Student: The target is a bacterial dipeptidyl-peptidase SH3 domain-containing protein from Sphingomonas, possibly just one domain of it: MIPTGGRPSGSSPTPIAEAPAGGFPLAGPSTHPDPRTHAYRQDLADIALAGTVIASHYAEPLQCHVARAAALKAGPSAESETLAELEPGASIRILDRSRGWVWGYAGGLVGYVSAAAVGA

The starting nanobody is: QVQLQESGGGLEQAGDSLRLSCAASGLTSSLKAAGWFRQAPGKEREFVAYIHLRDGDTYYTNSVKGRFTISRDNAKNTVYLQMNSLKPEDTAVYYCARSDYKIKPDILAGYEYWGQGTQVTVSS

The two are predicted to dock like this:
């Protein structure tokens, strides 16, 4: 199953998600990283999260660029919340492409980008 | 890598003005967004102001609208927060933040780069 080795101490490098002193909720016996900043879901997770989260598969994010202006969306739907606007040439790192969307990172945020806006 | 340094904090009286600066150094050519956040003792860090570095579009939290102005000097890679009509409720550590992306202004996780903070104290 998932390796039982060490706990990920660096689940979030930025201090904004955690108060340094008295850190909740990551001080407890088990933690679930924030899925808005750590790419994981039941079927697929970032390989860097192996040992932290359980998923059916793990993948290395692939570096890509958007070919035209697009939104980073909270879900795989044009009606979902827009988290960021991506200009042509913006860097993203993707783990999955299906049903018209890519899923991965834009900077520190996890989200969906229309596959039509990402090059082949 | 981008490094941010805040300056200009201090002790002021209510009604006074103060100007904070945030200088960016390093690989700054990709930066798209800048924000100011603040954290009062015992409270969570909260959004104050945002500017898009290319378009100049700005956004503010309601409690500072009309009193605070965010601005930029792209030639100096510096962002400012002009704070007028200060109130004791503005007392906090102020942090500047930057992103390589045009992020939604109030999402803390969207900012990749953060300064160390500068203290602003407003006495009544």

Tutor: Every structure and change in binding here is predicted, not measured.

Student: Numbering sequentially along each chain, what does tyrosine 101 to phenylalanine do in the binder's CDR3 loop?

Tutor: It ranks lower. Both rings rest against the target's Leu86, Ala106 and Gly107, but only tyrosine hydrogen-bonds to the backbone of Ser91 and Gly107. Losing those bonds with nothing in exchange probably explains the drop.

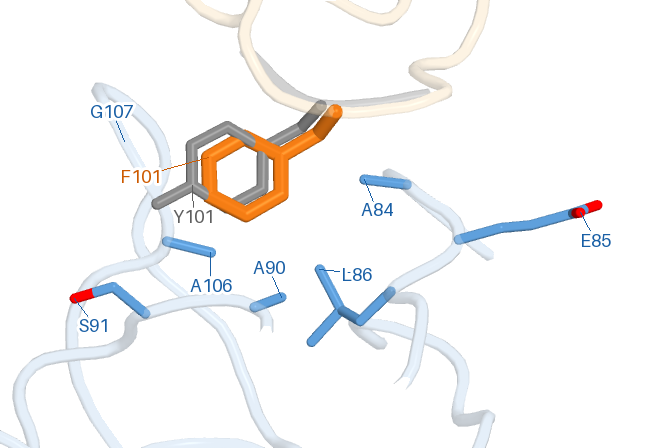
Tyrosine 101 to phenylalanine near the target's Leu86, Ser91, Ala106 and Gly107, with the old side chain gray, the new one orange and target residues blue. Only one of the repeated predictions is pictured each time, with dashes for its possible hydrogen bonds; only those that persist from model to model count as bonds in the text.

Student: And glycine 110 to alanine, also in CDR3?

Tutor: That is computed to be strongly unfavorable. Glycine only grazes the target's Leu109, yet the mutant has no reliable predicted pose. Perhaps a methyl group cannot fit, or the loop needs glycine's backbone freedom.

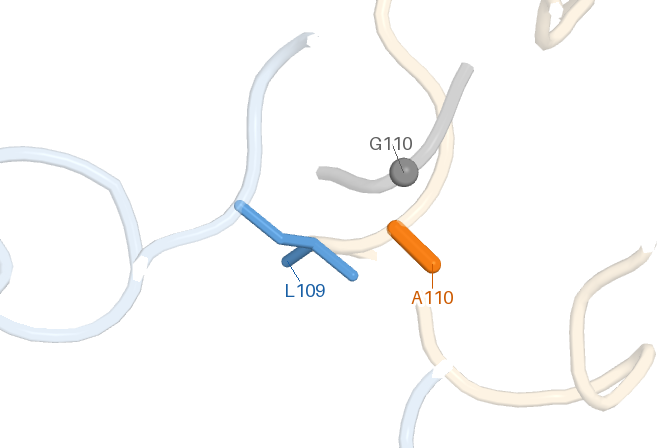
Glycine 110 to alanine beside the target's Leu109.

Student: What about tyrosine 101 to alanine?

Tutor: It ranks far lower, and its placement is uncertain. Alanine is presumably too small to cover the target's nonpolar patch around Leu86 and Ala106.

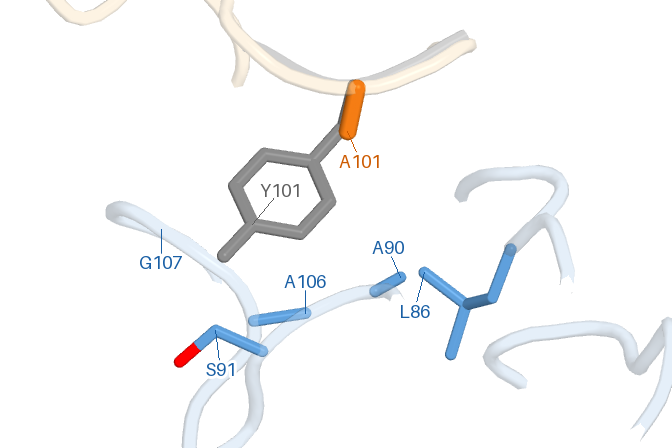
Tyrosine 101 to alanine, overlaid on the earlier pose near the target's Leu86 and Ala106.

Student: How does leucine 108 to proline fare in CDR3?

Tutor: Far lower, without a dependable pose. The leucine has no consistent target contact, so contacts don't explain this. Proline may distort the loop.

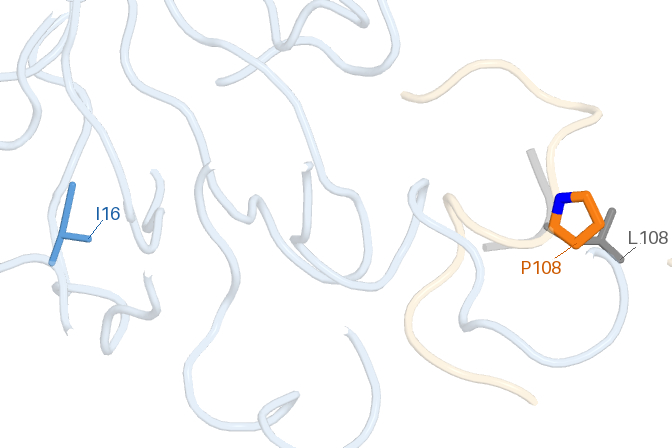
Leucine 108 to proline, shown with the target's Ile16.

Student: Isoleucine 103 to phenylalanine, in the same loop?

Tutor: The substitution is computed to be very unfavorable. Isoleucine lightly brushes the target's Leu83, Ala84 and Leu109, while the mutant cannot be placed with confidence. A ring may be too bulky there.

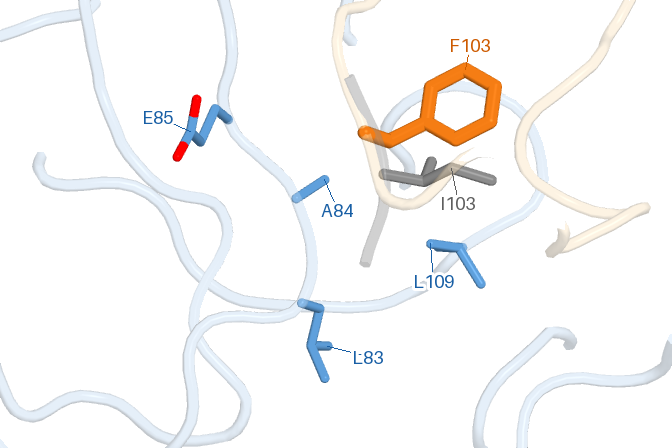
Isoleucine 103 to phenylalanine near the target's Leu83, Ala84 and Leu109.

Student: Suppose lysine 32 to tyrosine in CDR1 comes with leucine 108 to phenylalanine?

Tutor: The pair ranks far lower, with no trustworthy pose. Lysine lies against the target's acidic Glu87, so removing its positive charge could hurt, but either substitution might be responsible.

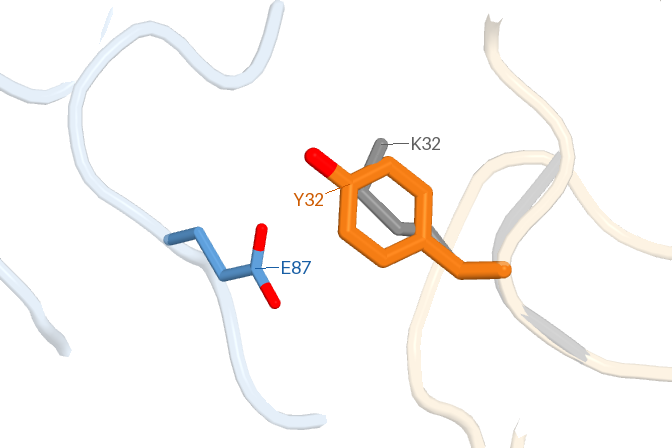
Lysine 32 to tyrosine, overlaid on the earlier pose beside the target's Glu87.

Student: And lysine 102 to leucine with leucine 108 to isoleucine, both in CDR3?

Tutor: This mutant ranks higher and becomes the running best. Leu102 keeps lysine's backbone hydrogen bond and packing with the target's Glu85, and also reaches Glu87. Glutamates are charged at the tip, but their carbon stems can support nonpolar packing. The binder's Ile108 still has no regular target contact, though the credit cannot be divided.

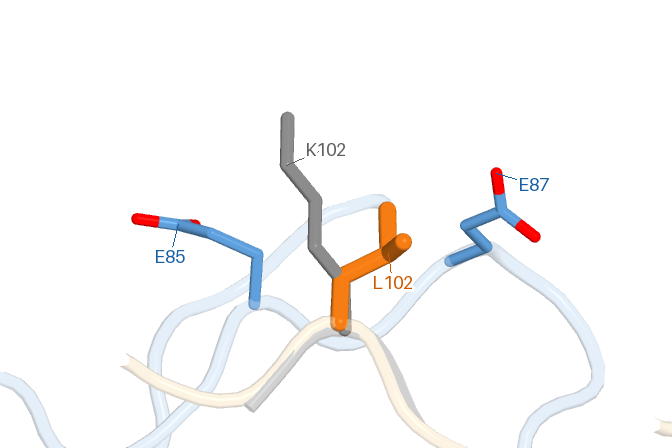
Lysine 102 to leucine beside the target's Glu85 and Glu87.

Student: From there, what does leucine 102 to valine do?

Tutor: It ranks lower. The contacts with the target's Glu85 survive, but the one with Glu87 disappears, probably because valine is shorter.

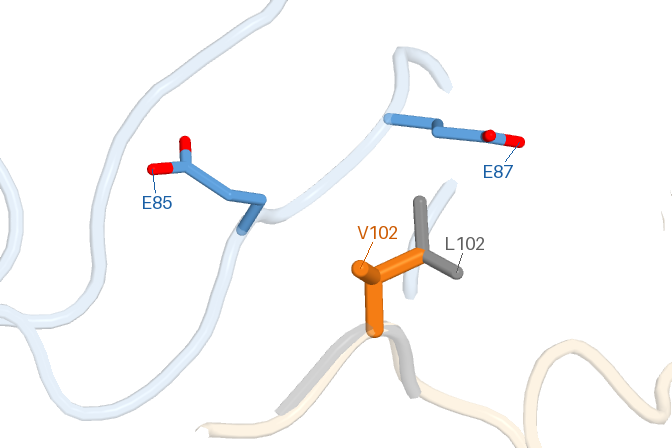
Leucine 102 to valine beside the target's Glu85 and Glu87.

Student: Leucine 102 to glutamine?

Tutor: That is computed to be unfavorable. Glutamine holds on to the target's Glu85 but misses Glu87 despite its length. Leucine's branched, nonpolar end seems better at spanning both.

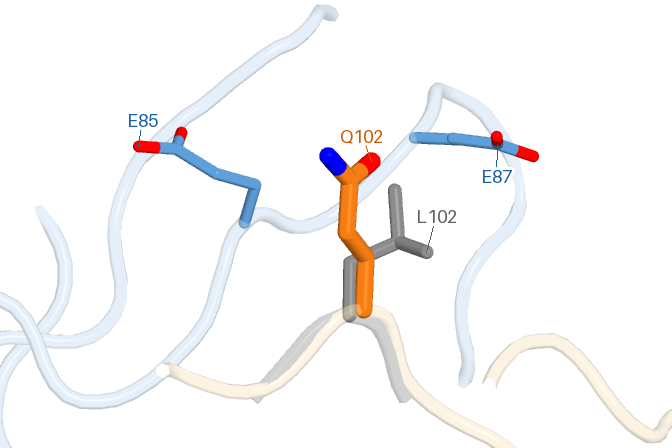
Leucine 102 to glutamine by the target's Glu85 and Glu87, with the old binder overlaid on the new pose.

Student: What happens with tyrosine 101 to isoleucine?

Tutor: It is computed to be favorable and joins the running best. Isoleucine gives up tyrosine's hydrogen bonds, but keeps the target's Leu86, Ala106 and Gly107 and adds Ala84. The binder's Ile103 also settles against the target's Leu109, and the binder's Glu112 against the target's Gly107 and Gly108. A closer overall fit apparently outweighs the lost bonds, a compensation phenylalanine lacks.

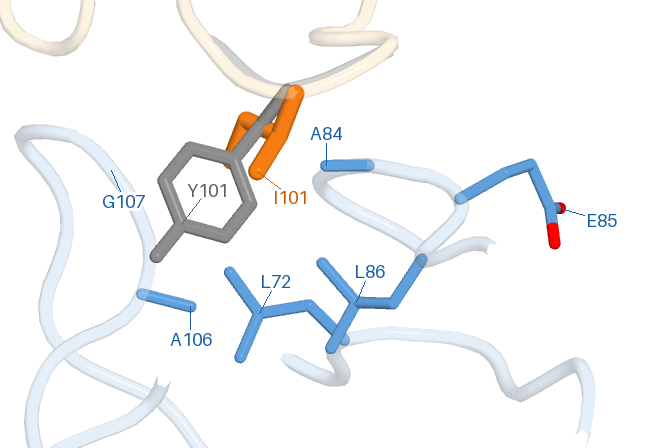
Tyrosine 101 to isoleucine near the target's Ala84, Leu86, Ala106 and Gly107, with the old binder overlaid on the new pose.

Student: And alanine 109 to proline in CDR3?

Tutor: The mutant ranks higher, so proline enters the running best. Alanine skims the target's Asp34, Arg36, Thr37, Gly108 and Leu109, whereas proline sits firmly against Arg36. Its ring may also steady the loop.

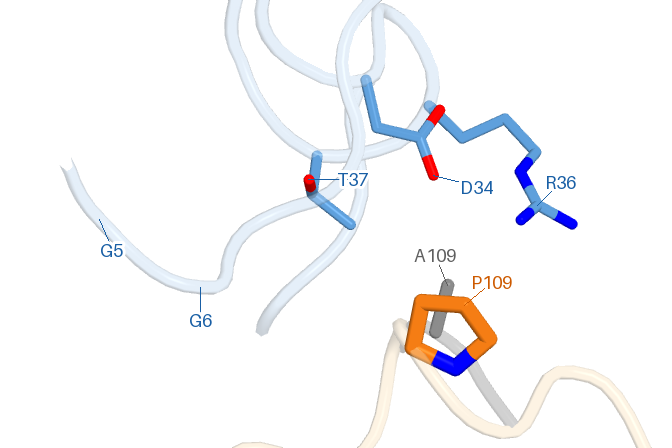
Alanine 109 to proline near the target's Asp34, Arg36 and Thr37.

Student: What about isoleucine 101 to phenylalanine together with lysine 104 to glutamine, in that loop?

Tutor: They rank far lower. Phe101 loses the target's Ala84. Gln104 keeps the backbone bond to the target's Leu83 and packs there, but being neutral cannot retain the salt bridge to Glu81. The binder's Ile103 trades the target's Leu109 for Ala84, and the binder's Glu112 leaves the target's Gly108. Both substitutions may contribute.

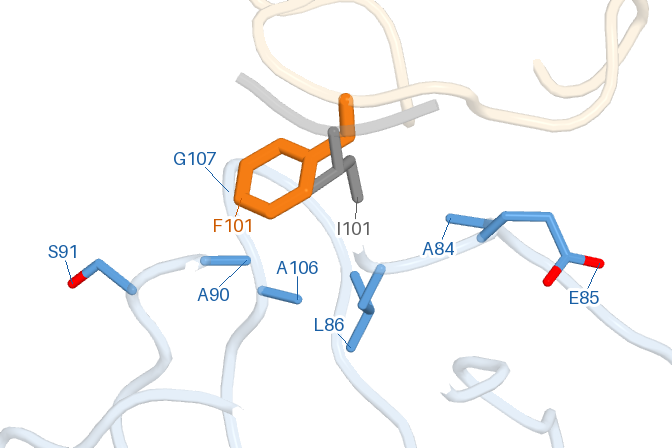
Isoleucine 101 to phenylalanine near the target's Ala84, Leu86 and Ala106.

Student: Lysine 32 to arginine?

Tutor: It ranks about level, so lysine stays. In the running best, Lys32 forms a salt bridge with the target's Glu87, and arginine does likewise. Either positive side chain seems to serve.

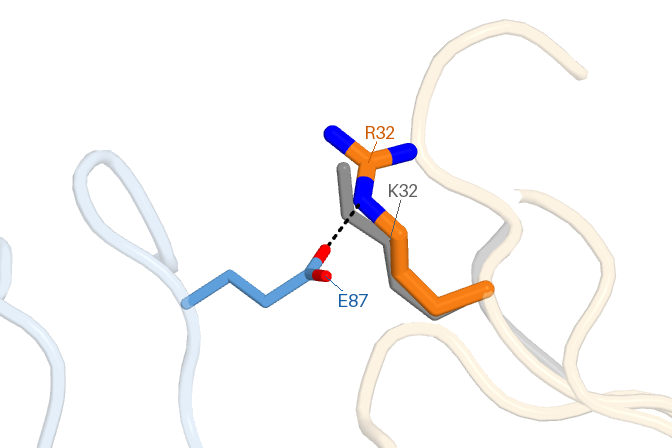
Lysine 32 to arginine beside the target's Glu87.

Student: How about leucine 102 to proline with isoleucine 107 to leucine, in CDR3?

Tutor: The combination is computed to be strongly unfavorable. Pro102 retains a backbone bond with the target's Glu85 but no longer packs against it or Glu87. The binder's Leu107 meets the target's Leu83 and Leu109, as isoleucine does. Elsewhere, the binder's Lys32 loses its salt bridge and Ile103 leaves the target's Leu109. Proline is a plausible cause, but is not isolated.

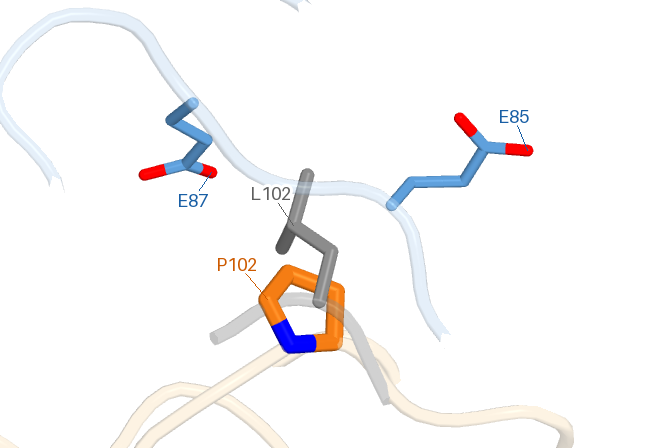
Leucine 102 to proline beside the target's Glu85 and Glu87.

Student: And isoleucine 107 to valine alone?

Tutor: Far lower. Valine still touches the target's Leu83 and Leu109, but the binder's Lys104 loses its salt bridge to the target's Glu81 and lies against Thr82 and Leu83 instead. One carbon fewer may be enough to shift the loop.

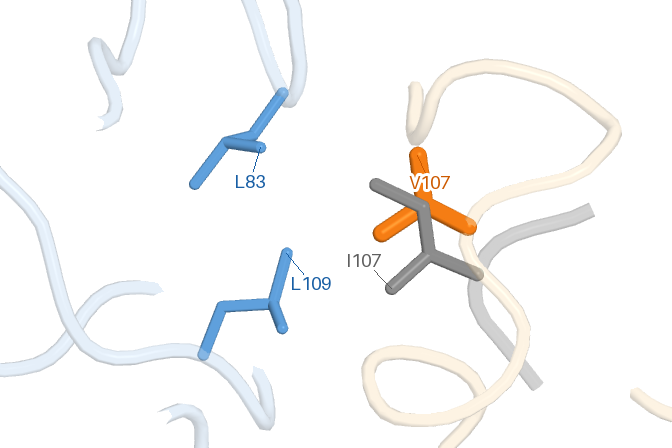
Isoleucine 107 to valine with the target's Leu83 and Leu109.

Student: Isoleucine 103 to tyrosine?

Tutor: This ranks much lower. Isoleucine nestles against the target's Leu109, while the mutant has no convincing pose. As with phenylalanine, the site seems too tight for a ring.

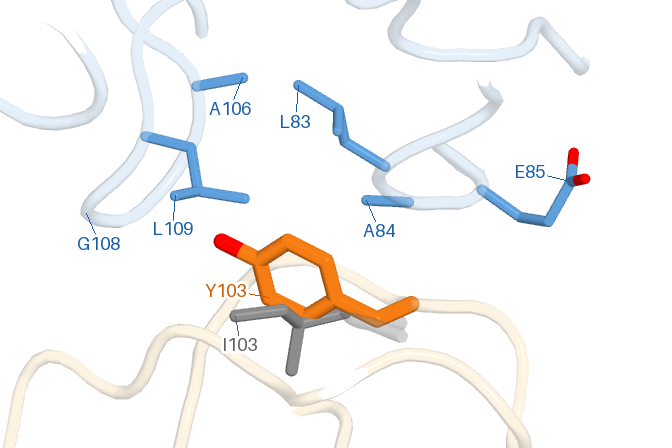
Isoleucine 103 to tyrosine, overlaid on the earlier pose near the target's Leu83, Ala84 and Leu109.

Student: Which design is best overall?

Tutor: The one carrying Ile101, Leu102, Ile108 and Pro109. It ranks far higher than the start, and its predicted interface is confident: QVQLQESGGGLEQAGDSLRLSCAASGLTSSLKAAGWFRQAPGKEREFVAYIHLRDGDTYYTNSVKGRFTISRDNAKNTVYLQMNSLKPEDTAVYYCARSDILIKPDIIPGYEYWGQGTQVTVSS

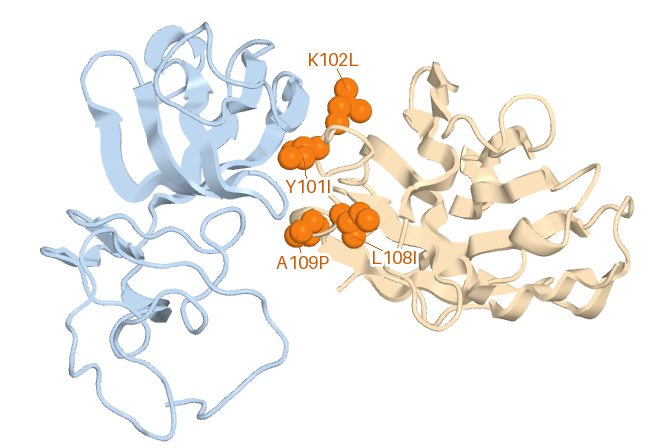
The final complex, with the target pale blue, the binder pale orange and side chains that differ from the start as orange spheres.

Student: So what does this target want from a binder?

Tutor: The predictions favor a CDR3 that makes backbone hydrogen bonds, from positions 102, 104 and 110 to the target's Glu85, Leu83 and Gly108 respectively, and packs with branched nonpolar side chains. Isoleucine at 101 covers the target's Ala84, Leu86 and Ala106, leucine at 102 spans its Glu85 and Glu87, and isoleucines at 103 and 107 meet its Leu109. The binder's Pro109 suits the target's Arg36.

Around that core, the modelled interface pairs positive charges with target glutamates: Lys104 with Glu81, and lysine or arginine at 32, plus CDR2's Arg54, with Glu87.

In the binder, the predictions argue against rings at 103, alanine or phenylalanine at 101, valine or glutamine at 102, valine at 107, proline at 108 and even a methyl group added to Gly110.